A tryptophan on one of the target's helices, with isoleucines, lysines and a glutamate nearby, marked the site addressed by a 63-residue minibinder. The target was a 4'-phosphopantetheinyl transferase domain-containing protein from a Flammeovirgaceae bacterium, possibly a single domain of it. All structures were predicted by computer, and all outcomes came from scoring the modelled interface rather than from measurement.

Target sequence: MLPSKVLQLHDLFTQMPLFLTNKINKVSTYAVWNITETATELARLAGSSAPHKNDKKKCEWLATRLLVMHLASLFEISYAGIAKTTAGKPFLIGHAAYISMTHSFPMAAAIIHLDAPCGIDIESPRNQLIKIQSKILHLSEYQHKNDAFKLCKIWIVKEVLIKICGQTQLSFINELKTELIDDHQALGHIMSTEINEQYRINIVPILNYLLAYSL

Starting binder: MSKELKKIYKKLRANYDESDLEDFTPEEQEIIKKEQDKLLKEIGEDEFPFSILLDLIAIFKNE

The predicted pose of the binder on its target:
Amino acid sequence: MLPSKVLQLHDLFTQMPLFLTNKINKVSTYAVWNITETATELARLAGSSAPHKNDKKKCEWLATRLLVMHLASLFEISYAGIAKTTAGKPFLIGHAAYISMTHSFPMAAAIIHLDAPCGIDIESPRNQLIKIQSKILHLSEYQHKNDAFKLCKIWIVKEVLIKICGQTQLSFINELKTELIDDHQALGHIMSTEINEQYRINIVPILNYLLAYSL
Amino acid sequence: MSKELKKIYKKLRANYDESDLEDFTPEEQEIIKKEQDKLLKEIGEDEFPFSILLDLIAIFKNE
């Protein structure tokens, strides 16, 4: 273990406001950042620039990468950057641990799982979701129609399912299903020709946002 | 146009990080803006978070 590298990353995150870091189990942790920094400040902290012109996009891009660096350090993983598969799924360069990232400005979040594909998604409930509910809801979910809060939960769970399996072309209304067990737990189901699997998904309110993450 | 639109949808959906409009050529941007305007008109809204609109376009290109 290289103490100077670990201490440098630790010092970085003790000087920055993190909203929370939550250990899920021995092999998985997520973290959430309520961004108050400027794009310039985040670029300085990251030691790099974002490939975007829009300041909010820069902040989101930088904050998610800083969160992944933080999460990797918690598991003593040497951070060498993030690349994407041909399907666009992010992965750690040089390590087999699984990651997922999400943002909805000013919120950013990331998750790491040492042993299995994982997903995380954050979004605020919006009444406009009702206008598109026919593009969100599986037929079995229509008891939740006209409920922006429940629609947001269903939306973010389905995004988590996509991030777990990496098949971005799955139909929300035909191939993905959400069962809301209680206020904080859901069962996500992928029902494609290739995948028929269920996943436990937790849902956490954070300020005016809803966060979903896989177990 | 259908061929180019399919290419745009595939690129949009493959990016788990939300794409920025600036990541596309000016010609692709015009196509995306037209599809966004079409979707906004369909749902009866003047605007919607850009990131969600891109996801909706990518998810719902069934034709």

Each variant was made from the baseline, the best design up to that point, and compared with it.

The I52Y mutation replaced a binder loop residue that only grazed target Glu123 and Arg126. The variant ranked level with the baseline and was not kept. Tyrosine lay against Glu123 and hydrogen-bonded to it, but binder Tyr16 lost contact with target Thr168, which may have offset the gain.

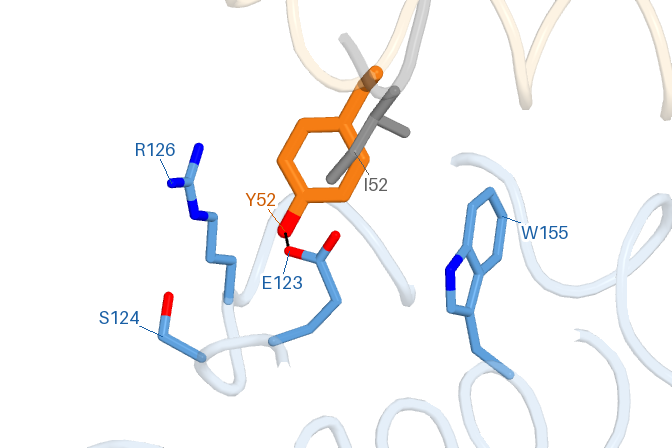
I52Y near target Glu123, Arg126 and Trp155, with the old side chain gray, the new one orange and target residues blue. Only one of the repeated predictions is pictured each time, with dashes for its possible hydrogen bonds; only those that persist from model to model count as bonds in the text.

Y16G removed a loop ring that rested on target Gly88, Lys89, Ile162, Lys163 and Thr168, while I31V shortened a helix 2 residue with no lasting target contact. The ranking was essentially unchanged. Neither new residue engaged the target, but binder Asp17 gained hydrogen bonds to target Thr102 and the His103 backbone, and binder Asp20 reached target Lys57. The loop may thus have compensated for the missing ring.

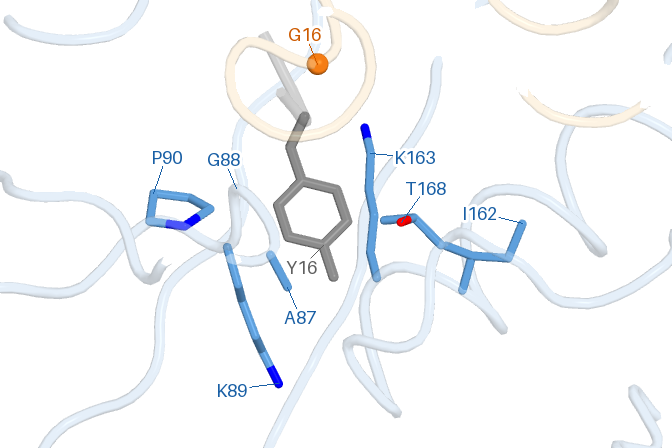
Y16G near target Gly88, Lys89, Ile162 and Lys163.

Y16D exchanged the same tyrosine for a small acid, and the variant was comparable to the baseline. Aspartate formed a salt bridge with target Lys163, and binder Asp20 again met target Lys57. These contacts apparently substituted for the aromatic packing.

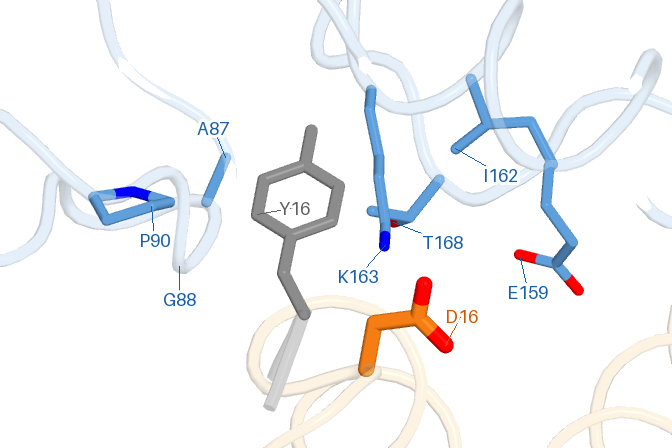
Y16D near target Glu159, Ile162 and Lys163.

I52P put proline in place of the isoleucine that brushed target Glu123 and Arg126. It ranked neither better nor worse. Proline made no persistent contact, and the binder lost both the Arg13 salt bridge to target Glu159 and the packing of Phe48 on target Gln128, without evident cost.

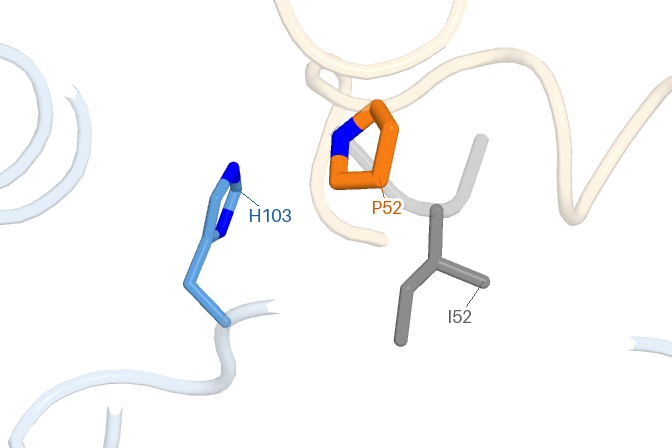
I52P with target His103, the old binder overlaid on the new pose.

D20N neutralized a loop residue lying against target His52, and E42P altered a helix 2 residue without stable target contacts. The pair was inferior by the score and was discarded. No reliable binding arrangement was predicted. Proline may have disrupted the helix, since it lacks a backbone amide hydrogen, but the two mutations could not be separated.

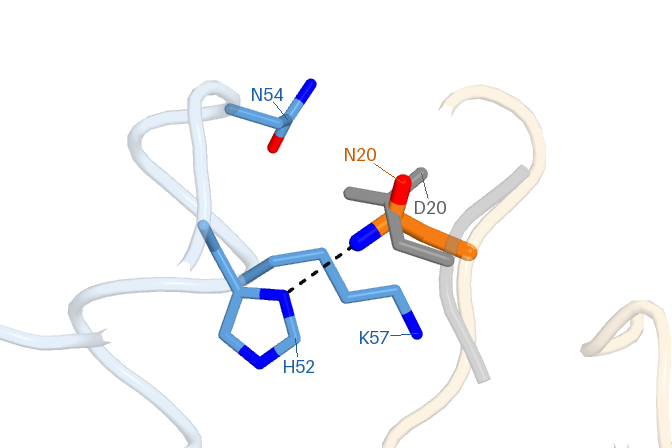
D20N near target His52, Asn54 and Lys57.

E42Q changed that same noncontacting glutamate to its amide, and the ranking held steady. Glutamine also stayed clear of the target, while the salt bridge from binder Arg13 to target Glu159 disappeared. The charge at position 42 seemed dispensable in this design.

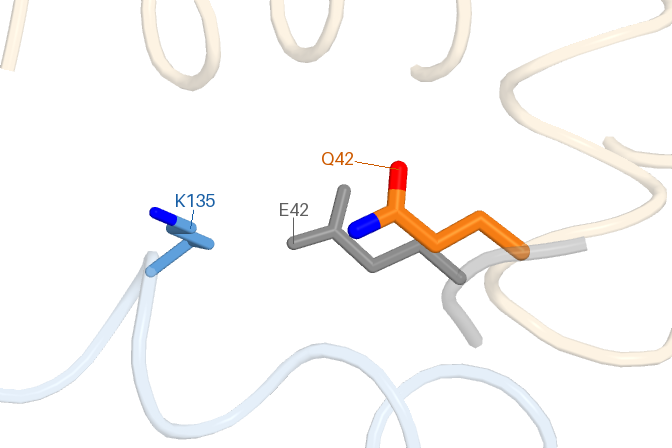
E42Q near target Lys135.

S19N replaced a loop serine in marginal contact with target Lys57. This variant ranked better and became the baseline. The backbone of Asn19 hydrogen-bonded to Lys57, and in helix 3, Leu56 gained packing on target Lys135 and Phe60 on target Phe172. Because the new bond used the backbone, the benefit probably came from the loop's shape or the binder's seating.

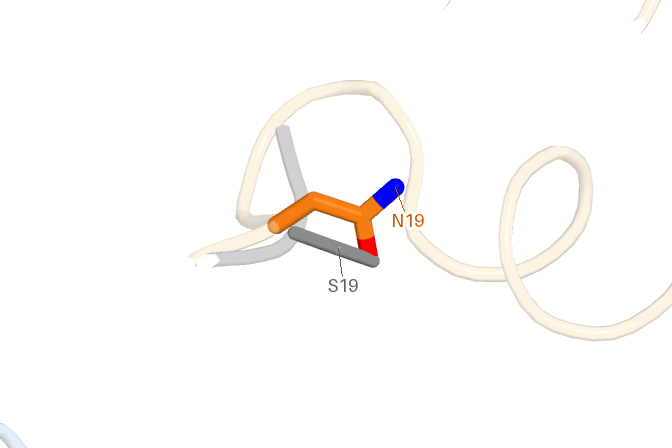
S19N, with no target residue close enough to be drawn.

Y16W enlarged the loop tyrosine, which in this baseline leaned only on target Lys163. The result was a tie. Tryptophan spread across target Lys89, Ile162, Lys163, Gly166 and Thr168, while binder Phe60 lost target Phe172. With glycine, aspartate and tryptophan all tolerated, position 16 appeared to demand no particular side chain.

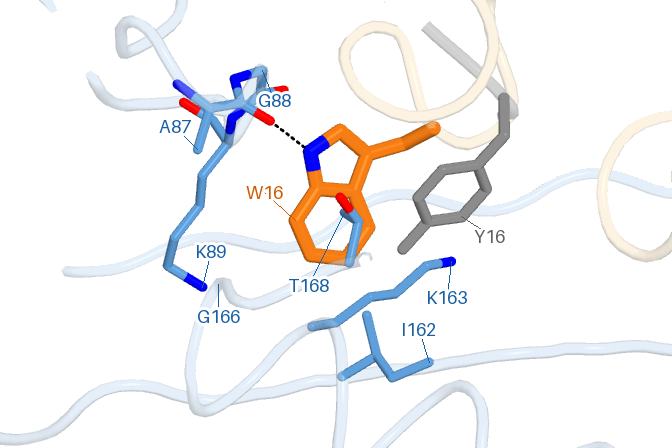
Y16W near target Lys89, Ile162, Lys163 and Thr168.

R13Y replaced a helix 1 arginine that lay against target Thr168 and hydrogen-bonded to its backbone. The variant ranked worse. Tyrosine kept the packing but not the bond, and the binder shifted: its Tyr16 gained target Ile162, but its Phe48 left target Ile132 and its Phe60 left target Phe172. Arginine's long, flexible hydrogen-bond donor may have helped hold the binder in register.

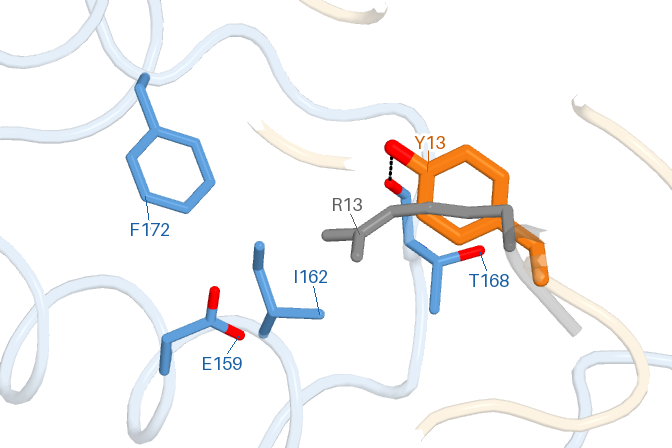
R13Y near target Glu159, Thr168 and Phe172.

F48V shrank a loop residue that covered target Gln128 and Ile132. It proved inferior by the score, and the complex could not be modelled with confidence. Valine was probably too short to fill the space the ring had occupied.

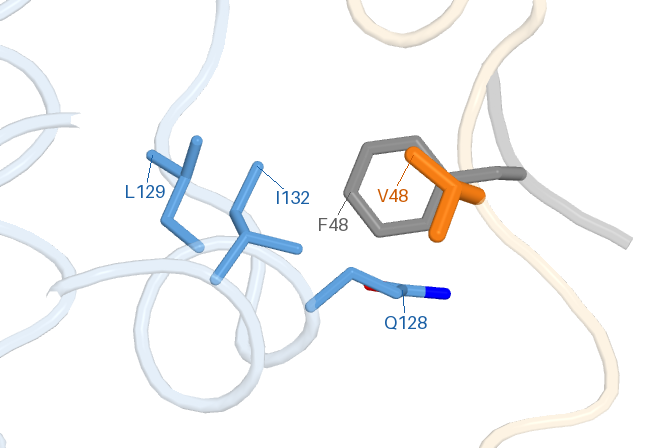
F48V near target Gln128, Leu129 and Ile132.

I43H changed the helix 2 residue that also sat against target Ile132. This variant ranked far worse, and the binder's placement became uncertain. A polar imidazole likely suited the nonpolar patch poorly, where isoleucine had met a side chain of its own kind.

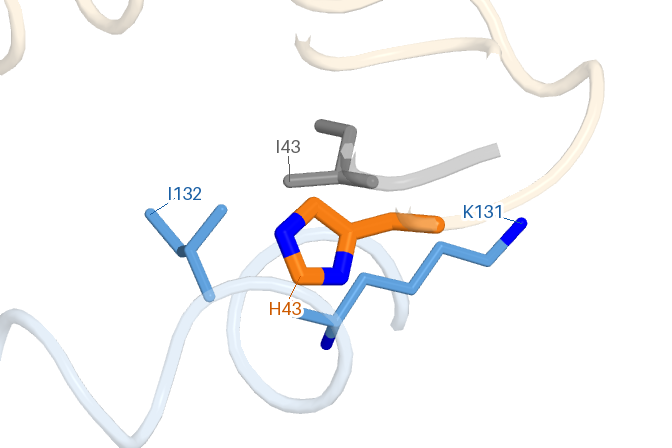
I43H near target Lys131 and Ile132.

P49L replaced the loop proline that rested on target Arg126. The variant was inferior to the baseline and yielded no dependable model of the complex. Proline restricts the backbone, so its loss may have loosened the loop that presented the neighbouring Phe48.

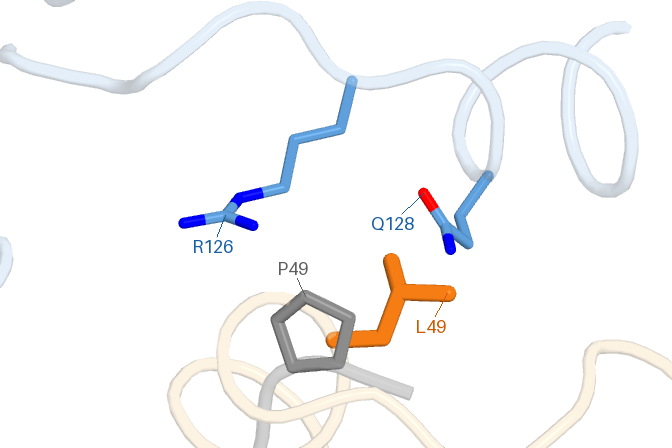
P49L near target Arg126 and Gln128.

A58I in helix 3 and E63N at the C-terminus changed two residues that had no consistent contact with the target. Together they ranked far better, and both entered the baseline. Asn63 hydrogen-bonded to target Ser171 and to the backbones of target Lys135 and Phe172, and lay against target Ile173. Ile58 only skimmed target Thr168. Elsewhere, binder Asp17 formed a salt bridge with target Lys163, despite approaching the acidic target Asp121, and binder Asp23 hydrogen-bonded to target His52. Binder Asn19 lost its bond to target Lys57, and binder Arg13 and Asp55 stopped packing on target Thr168 and Trp155, respectively. An amide both donates and accepts hydrogen bonds, which would suit a stretch of exposed backbone, but neither mutation was tested alone.

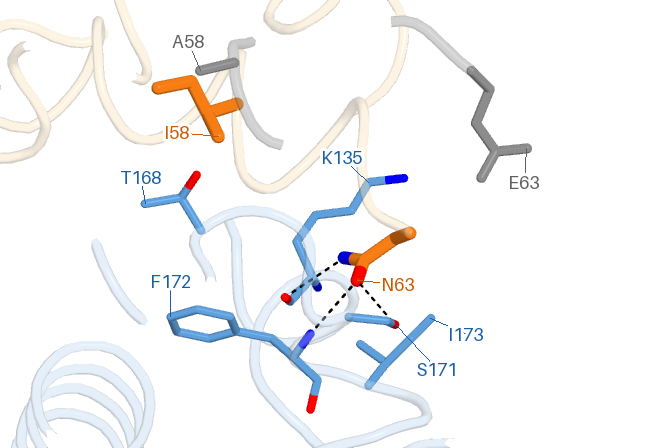
E63N and A58I near target Lys135, Thr168, Ser171, Phe172 and Ile173, the old binder overlaid on the new pose.

D55K reversed the charge of a helix 3 residue that now lacked steady contacts but had begun against target Trp155 and close to target Glu159. The variant was superior by the score and was carried forward. Lysine lay along Trp155 and Glu159 and formed a salt bridge with the latter. Binder Tyr16 also gained target Ile162, although binder Asp17 drew near the like-charged Glu159. Lysine probably suited both neighbours, offering a hydrocarbon stem to the ring and a positive tip to the acid.

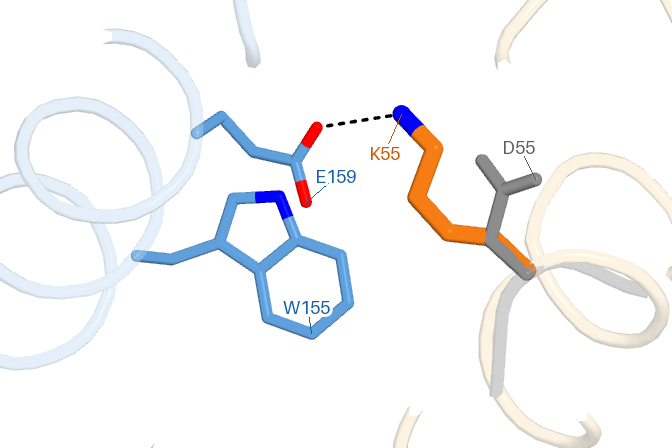
D55K near target Trp155 and Glu159.

I52M altered the loop isoleucine, by now out of regular contact with the target. It made no appreciable difference to the ranking. Methionine reached target Trp155, while binder Tyr16 lost target Ile162. As with tyrosine and proline, the identity of residue 52 seemed to matter little.

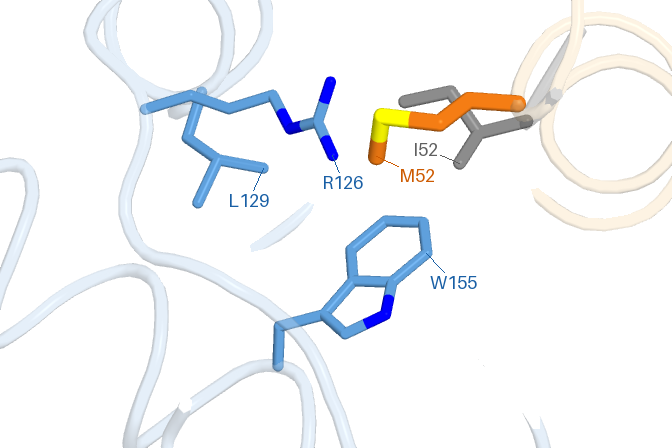
I52M near target Arg126, Leu129 and Trp155.

E47D shortened a loop acid that made no sustained target contact. The variant was on a par with the baseline. Aspartate kept the charge and likewise stayed off the target, and the loss of packing between binder Tyr16 and target Ile162 had no clear effect.

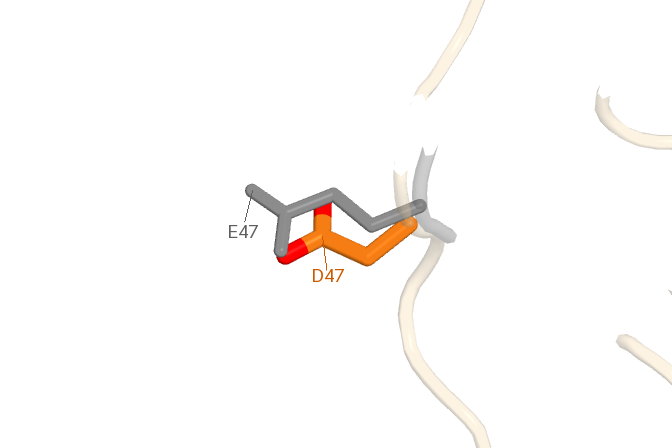
E47D, with no target residue close enough to be drawn.

P26E and L39I changed two helix 2 residues, neither in steady contact with the target. The pair ranked about the same and was not retained. Both positions remained away from the interface, which probably explained the tolerance, although binder Pro49 lost contact with target Gln128.

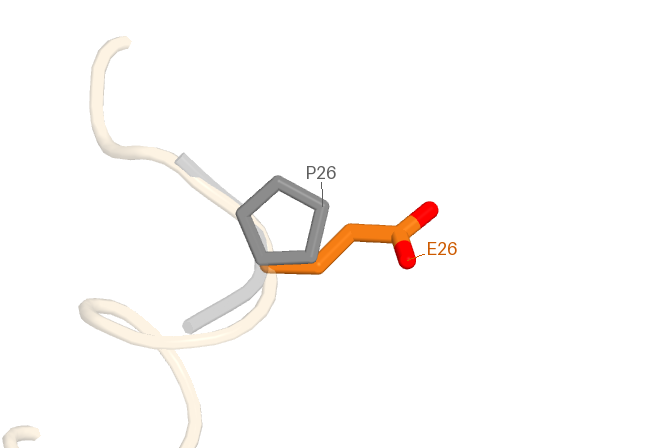
P26E, with no target residue close enough to be drawn.

The best design overall carried S19N, D55K, A58I and E63N. It ranked far better than the starting binder, and its interface was predicted with confidence.

Final binder: MSKELKKIYKKLRANYDENDLEDFTPEEQEIIKKEQDKLLKEIGEDEFPFSILLKLIIIFKNN

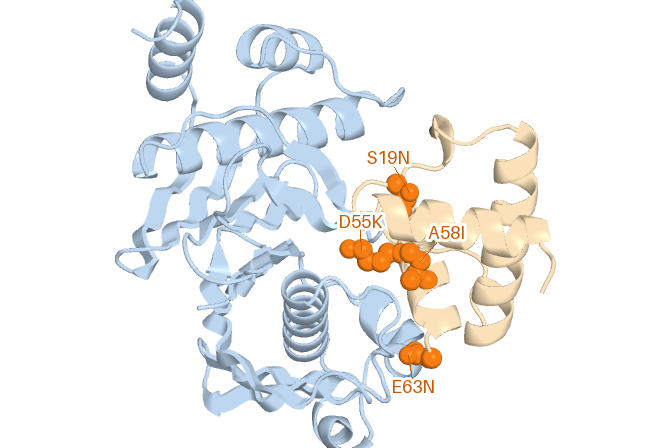
The final complex, with the target pale blue, the binder pale orange and the side chains that differ from the start as orange spheres.

The predictions favored a nonpolar core around target Ile132 and Trp155, with an aliphatic residue at binder position 43 and a large ring at 48, followed by proline at 49. Binder Leu56, Ile59 and Phe60 extended this packing toward target Lys135 and Phe172, though they were never varied. At the margins, the models preferred a long, positive side chain at 55 facing target Trp155 and Glu159, arginine at 13 for the target Thr168 backbone, and asparagine at 19. They also favored Asn63, bonded to the target loop around Ser171 and Phe172, in combination with Ile58. Positions 16 and 52 accepted varied side chains, and extra contacts there brought no advantage. The changes to avoid were histidine at 43, a small residue at 48, leucine at 49, tyrosine at 13, and proline at 42 combined with loss of the acid at 20.